# Mutating a minibinder against a bacterial SRPBCC domain-containing protein

Target, an SRPBCC domain-containing protein: MKKMEVEILINANQEKVWDSVVNPEKYKAWTKVFHEGSYFEGNWKQGEKILFLAISEEGKKEGMVSEIAESRYPEYISIRHLGMISDGIEDTSSDEVRKWAPSYENYTFIREGKDQTKFKMDMNIDEEYYDMFMEIWPKALKLLKEVSEK

Starting binder, 79 residues: NDDDDDDDASIRRIVELMAIYARNAPGLAALMSALDNLSDEEIEQIIEEAKDYDGDIYDVLADVVEDHLEKRRRRRRRR

A model of the two together, with the target as the first chain:
Amino acid sequence: MKKMEVEILINANQEKVWDSVVNPEKYKAWTKVFHEGSYFEGNWKQGEKILFLAISEEGKKEGMVSEIAESRYPEYISIRHLGMISDGIEDTSSDEVRKWAPSYENYTFIREGKDQTKFKMDMNIDEEYYDMFMEIWPKALKLLKEVSEK
Amino acid sequence: NDDDDDDDASIRRIVELMAIYARNAPGLAALMSALDNLSDEEIEQIIEEAKDYDGDIYDVLADVVEDHLEKRRRRRRRR
């Protein structure tokens, strides 16, 4: 396991960047680089359940079953991934899920003066996937920057 | 109702799931581990199918799967 960190400087304040992350329509805009139909169900308050989803061609929900481990507006979000939803069925307890759950995806919003934010994402990943994530996540952050600066 | 159990439908489903889980390392890792149950030829089909999809994510996923296959080949199959 290797810790991955990516960051981007955004010409918007922390509150605006936070809104871009958690607003349902803005979330879709910056995460579409992963999958065009990416969306979430739930809310971003500490302790709350949240699902990170797409709909398959067969019409079924696929993605992650998660909870918000920490939410400190407007500075920090920690997402605790608990399992998967596959073919519309949640799995947080199988032996396969227990091999990796829980797993954390953390967002840090660092104030860089009045109208500028450094946004950082970190997670622990298998070294096998590090290069892939380092290629894709910066593209997602670029979209987050674009959405936040409008 | 027709018979949709052919290999092409299964390959497309795997490619779709790879993209859905590409944001999240545990989901992607679980899917890649499941590929070890497939033949080299089936994995090569996944690579080719991914290259037919539109979007940068699919090109990156094709590279990930190709690396996975090469690592498996280096471990050498038992006689």

The target site combines a hydrophobic surface (F34, Y129, M132, I136) with acidic residues (E58, E62, E105, D126). The binder meets it with helices 1, 2 and 4. All structures and outcomes here are computed predictions, untested by experiment.

Each step mutates the best design so far. Residues belong to the binder unless marked as the target's.

## Step 1

Problem: In which direction do I to L at position 57 and K to R at position 71 push binding?

Solution: Downward, the prediction says. In helix 4, L57 keeps target I136 and adds target F34, while R71 forms a salt bridge with target E128. These added contacts do not explain the decline.

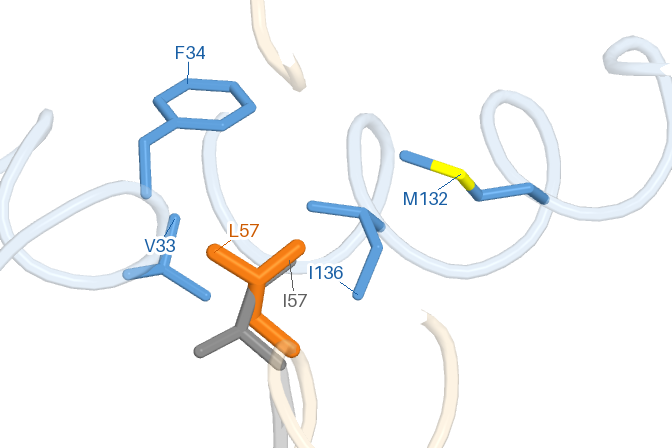
I to L at position 57, with the old side chain gray, the new one orange, and target F34 and I136 blue. Throughout, dashed lines are the polar contacts of just the one model drawn; the description keeps to bonds found in a majority of the models.

## Step 2

Problem: Would E to D at position 16 with A to R at position 29 be preferred over the best design so far?

Solution: Yes, it is predicted to bind better, and both mutations are kept. The shorter D16 in helix 1 hydrogen-bonds to target H35, and R29 in helix 2 pairs its positive charge with target D126. Either could be responsible.

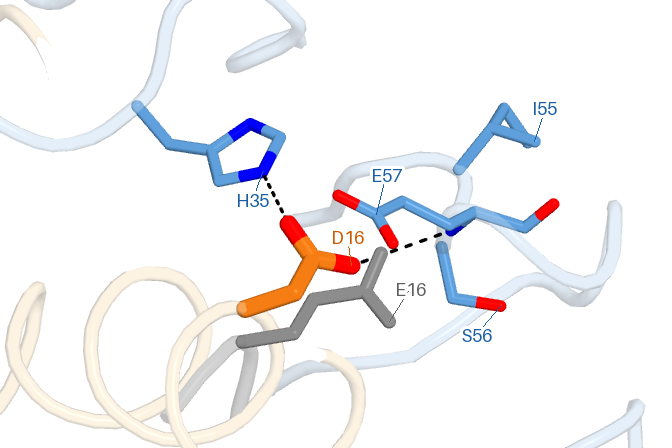
E to D at position 16, beside target H35 and E57.

## Step 3

Problem: I'm considering A to V at position 19 with P to N at position 26. Does this variant bind better or worse?

Solution: Far worse, as modelled. V19 presses against target H35, which alanine only grazes. N26 trades contact with target M64 for a hydrogen bond to target S103. This step cannot separate their effects.

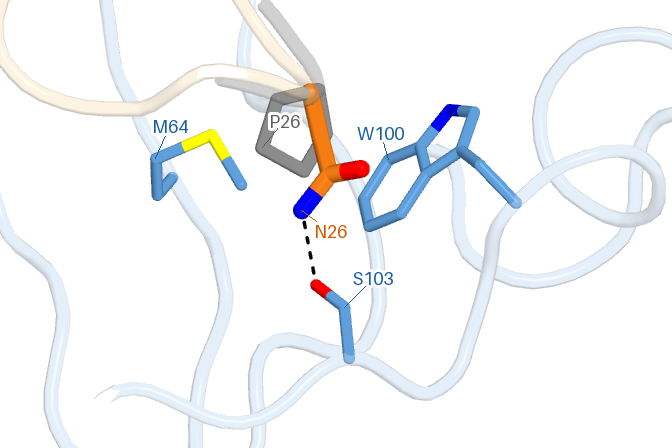
P to N at position 26, near target M64, W100 and S103.

## Step 4

Problem: Which way do Y to H at position 21 and Y to W at position 53 move binding?

Solution: Predicted binding rises, and both carry forward. H21 still rests on target G63 and M84, without tyrosine's hydrogen bonds, while loop residue W53 makes no lasting target contact. The contacts leave the gain unexplained.

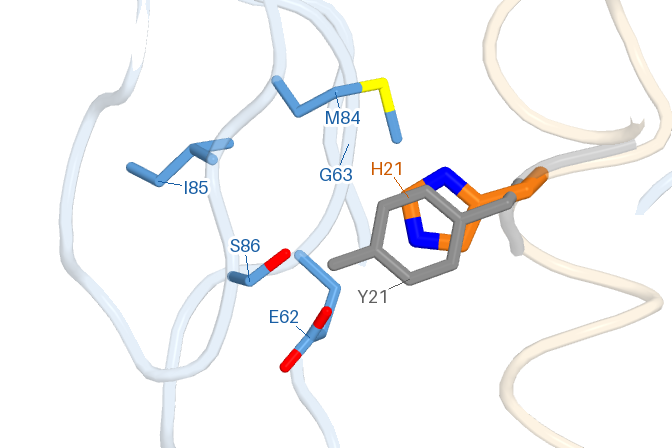
Y to H at position 21, near target E62, G63 and M84.

## Step 5

Problem: Would A to S at position 19 beat the best design so far?

Solution: No; predicted binding is about the same, so A19 stays. Serine adds a hydrogen bond to the backbone of target F34, perhaps only repaying the cost of taking its hydroxyl out of water.

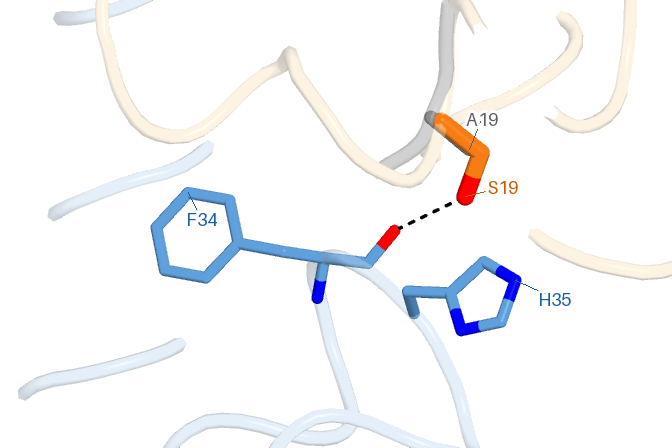
A to S at position 19, beside target F34 and H35.

## Step 6

Problem: Should I order the variant with A to Y at position 22 and N to R at position 24?

Solution: No; computed binding is far worse. Beforehand, A22 skims target F34, M132 and F133, and N24 lies against target M64. The larger replacements may crowd helix 1, but the variant cannot be placed reliably, so its contacts are unknown.

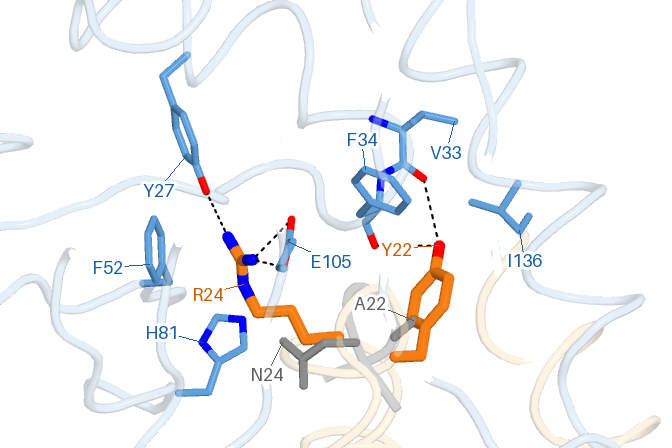
A to Y at position 22 and N to R at position 24, with target F34, H81 and E105.

## Step 7

Problem: In which direction do L to Y at position 28 and D to E at position 67 push binding?

Solution: Sharply downward in the prediction. L28 sits against target Y129 and M132, where tyrosine may be too bulky, and D67 lies near the like-charged target E128. With no dependable model of the new complex, the cause remains uncertain.

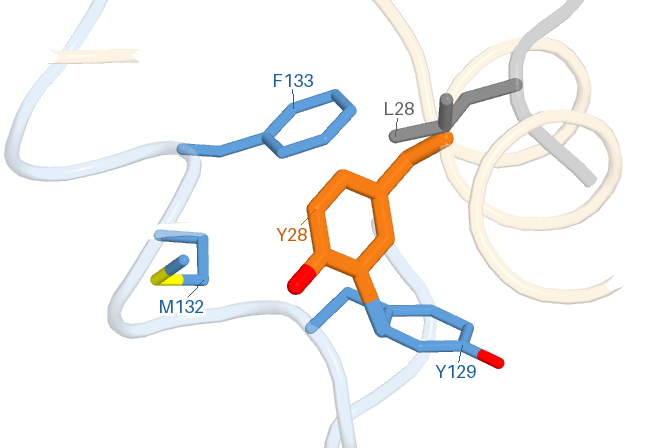
L to Y at position 28, with target Y129, M132 and F133.

## Step 8

Problem: Would V to L at position 60 be preferred for engaging the target?

Solution: Yes, it is expected to bind better, and L60 is kept. Both side chains touch target M132, E135 and I136, so the longer leucine probably fills the same space more snugly.

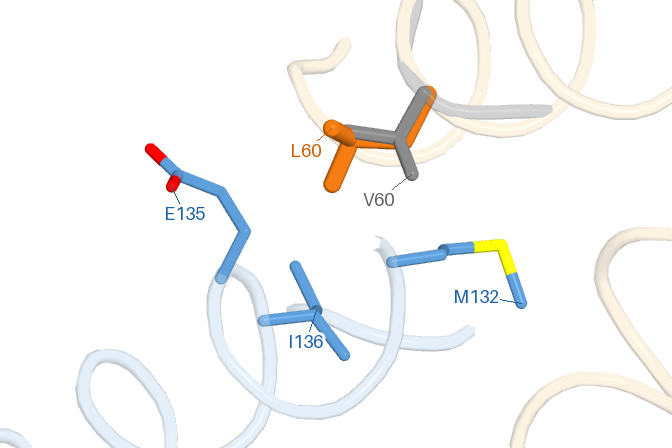
V to L at position 60, facing target M132, E135 and I136.

## Step 9

Problem: I'm weighing A to M at position 19. Is binding better or worse?

Solution: Far worse, by prediction. Like alanine, methionine only brushes target F34 and H35. Two hydrogen bonds present in the best design so far disappear: H21 to target E62, and N24 to target E105. The extra bulk may shift helix 1.

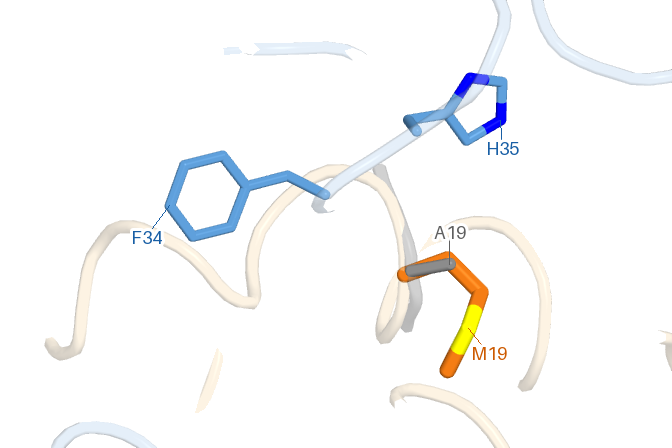
A to M at position 19, near target F34 and H35.

## Step 10

Problem: Where do H to Y at position 21 and R to G at position 23 take binding?

Solution: Steeply downward, as computed. Glycine gives up R23's salt bridge to target E105, hydrogen bonds to target Y27 and Y107, and packing against target F34 and W137. Y21 gains packing but loses the hydrogen bond to target E62. Removing arginine seems the larger cost, though it is not tested alone.

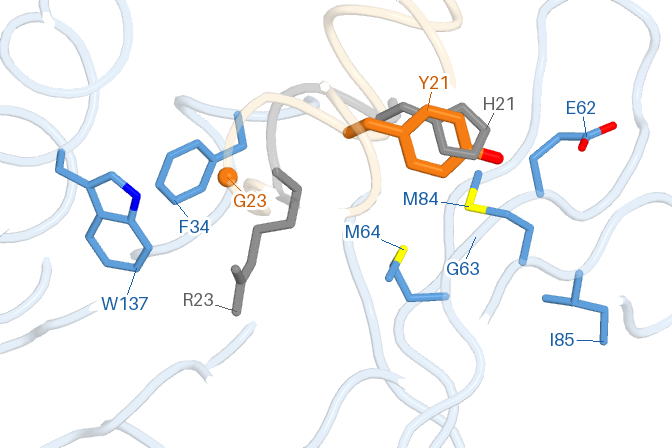
H to Y at position 21 and R to G at position 23, with target F34, E62, M84 and W137.

## Step 11

Problem: Would I to Y at position 57 be preferred over the best design so far?

Solution: No, predicted binding is far weaker. Tyrosine keeps target I136 and reaches target F34, while A30 leaves target M84. A large ring with a polar tip may suit this hydrophobic patch less well than isoleucine's compact branch.

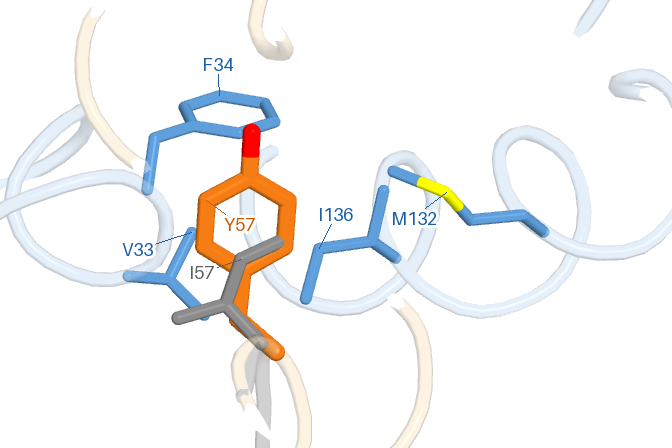
I to Y at position 57, near target F34 and I136.

## Step 12

Problem: If I order A to Y at position 30, should I expect better or worse binding?

Solution: Neither; it is modelled as about the same, and A30 stays. Tyrosine retains target M84 and adds target E96, while L28 loses target M132. The position appears to have spare room that offers little reward.

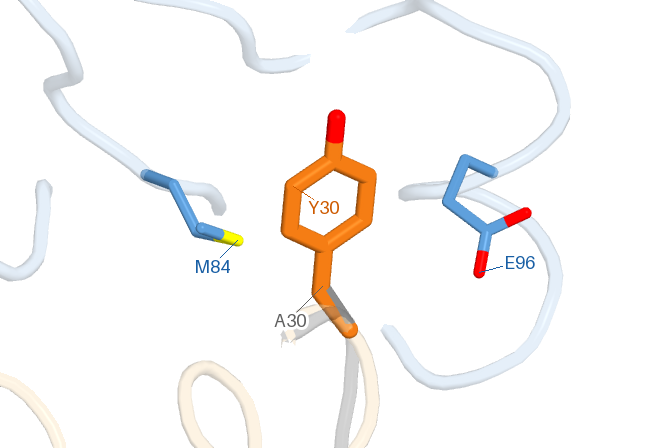
A to Y at position 30, beside target M84 and E96.

## Step 13

Problem: In which direction does A to Y at position 19 push binding?

Solution: Far downward, the prediction says. Y19 meets target H35 and hydrogen-bonds to the backbone of target E36, but D16 loses its bond to target H35, and L17 leaves target E62. As with methionine, bulk here seems to unsettle helix 1.

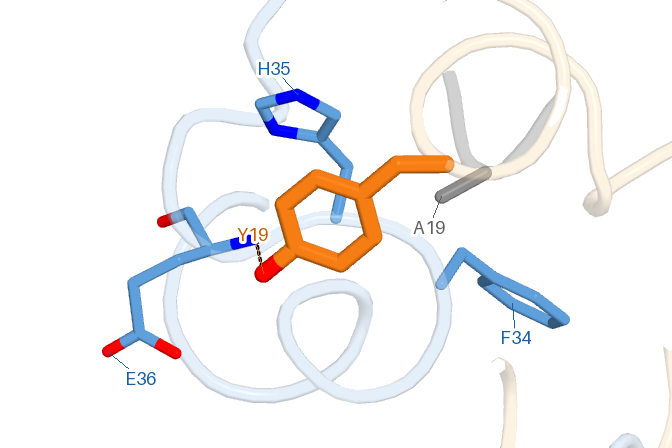
A to Y at position 19, with target F34, H35 and E36.

## Step 14

Problem: Would R to Y at position 13 with I to W at position 57 be the preferred binder?

Solution: No, its expected binding is far worse. Y13 touches target E58 but cannot keep arginine's salt bridge. W57 spreads across target F34, M132, F133 and I136, while R23 loses target Y107 and W137. Lost charge pairing, crowding or both may be responsible.

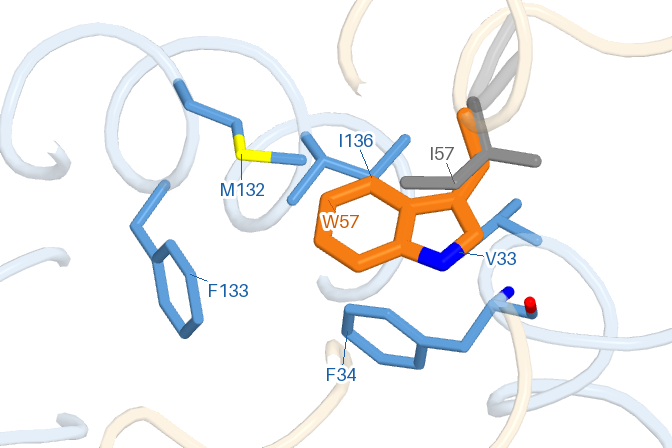
I to W at position 57, among target F34, M132, F133 and I136.

## Step 15

Problem: I'm deciding on L to H at position 61. Does it bind better or worse?

Solution: Far worse, as predicted. L61 leans on target M132, a greasy contact that polar histidine probably suits poorly. The variant's placement is too uncertain to confirm this.

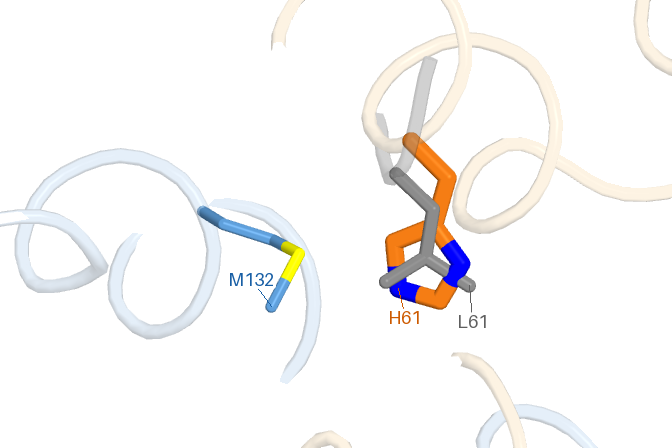
L to H at position 61, with target M132.

## Step 16

Problem: Which way do A to L at position 19 and D to Y at position 56 move binding?

Solution: Computed binding falls steeply. L19 puts bulk against target H35. Y56 gains a hydrogen bond to target E135 but forfeits the salt bridge with target K139. Earlier results make position 19 a suspect, leaving the bridge's value unsettled.

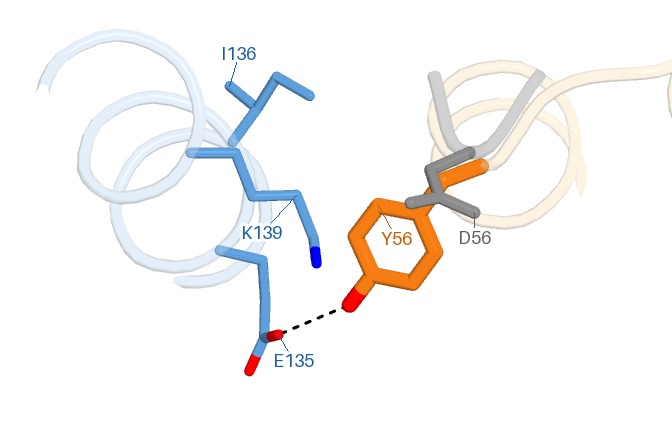
D to Y at position 56, near target E135 and K139.

## Step 17

Problem: Would P to G at position 26 be preferred over the best design so far?

Solution: Yes, it is predicted to bind better, and G26 is kept. Proline rests on target M64 and W100, which glycine hardly reaches, but R29 now settles against target W100 and D126. Removing the rigid ring may let helix 2 seat differently.

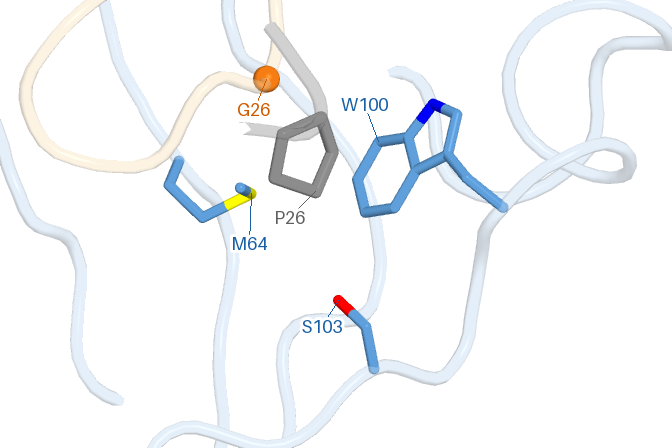
P to G at position 26, near target M64 and W100.

## What this target wants

The best design overall combines the mutations of steps 2, 4, 8 and 17, and is predicted to bind far better than the start.

Final sequence: NDDDDDDDASIRRIVDLMAIHARNAGGLRALMSALDNLSDEEIEQIIEEAKDWDGDIYDLLADVVEDHLEKRRRRRRRR

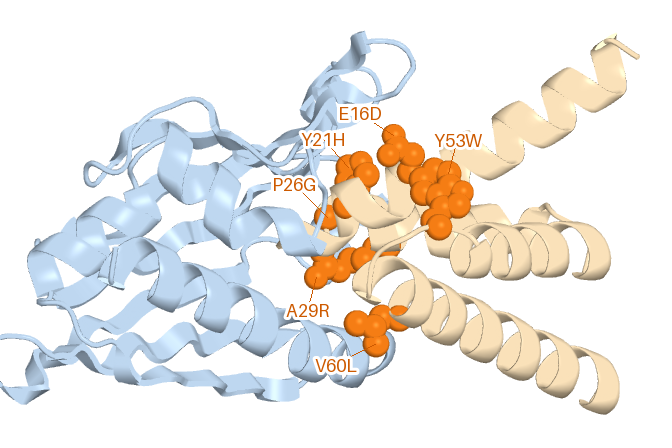
The final complex, with the target pale blue, the binder pale orange and the side chains that differ from the start as orange spheres.

The predictions favor positive charges facing the target's acids: R13 at target E58, R23 at target E105 and R29 at target D126. Along helix 1, the favored design also has polar D16, H21 and N24 hydrogen-bonding to target H35, E62 and E105, respectively, with L17 and I20 supplying packing. None of these positions is tested alone.

On the hydrophobic surface around target Y129, M132 and I136, the predictions favor nonpolar, nonaromatic side chains: L28, M32, I57, L60, L61 and V64. Leucine outperforms valine at position 60. Elsewhere, they favor alanine or serine at position 19 and glycine over proline at position 26, while position 30 accepts alanine or tyrosine.

They argue against bulk at position 19, tyrosine at 57 and histidine at 61. Paired mutations also cast doubt on other replacements for I57, on removing R23, and on enlarging positions 22, 24 and 28. Extra contacts at one position are a poor guide, since they often come with losses elsewhere.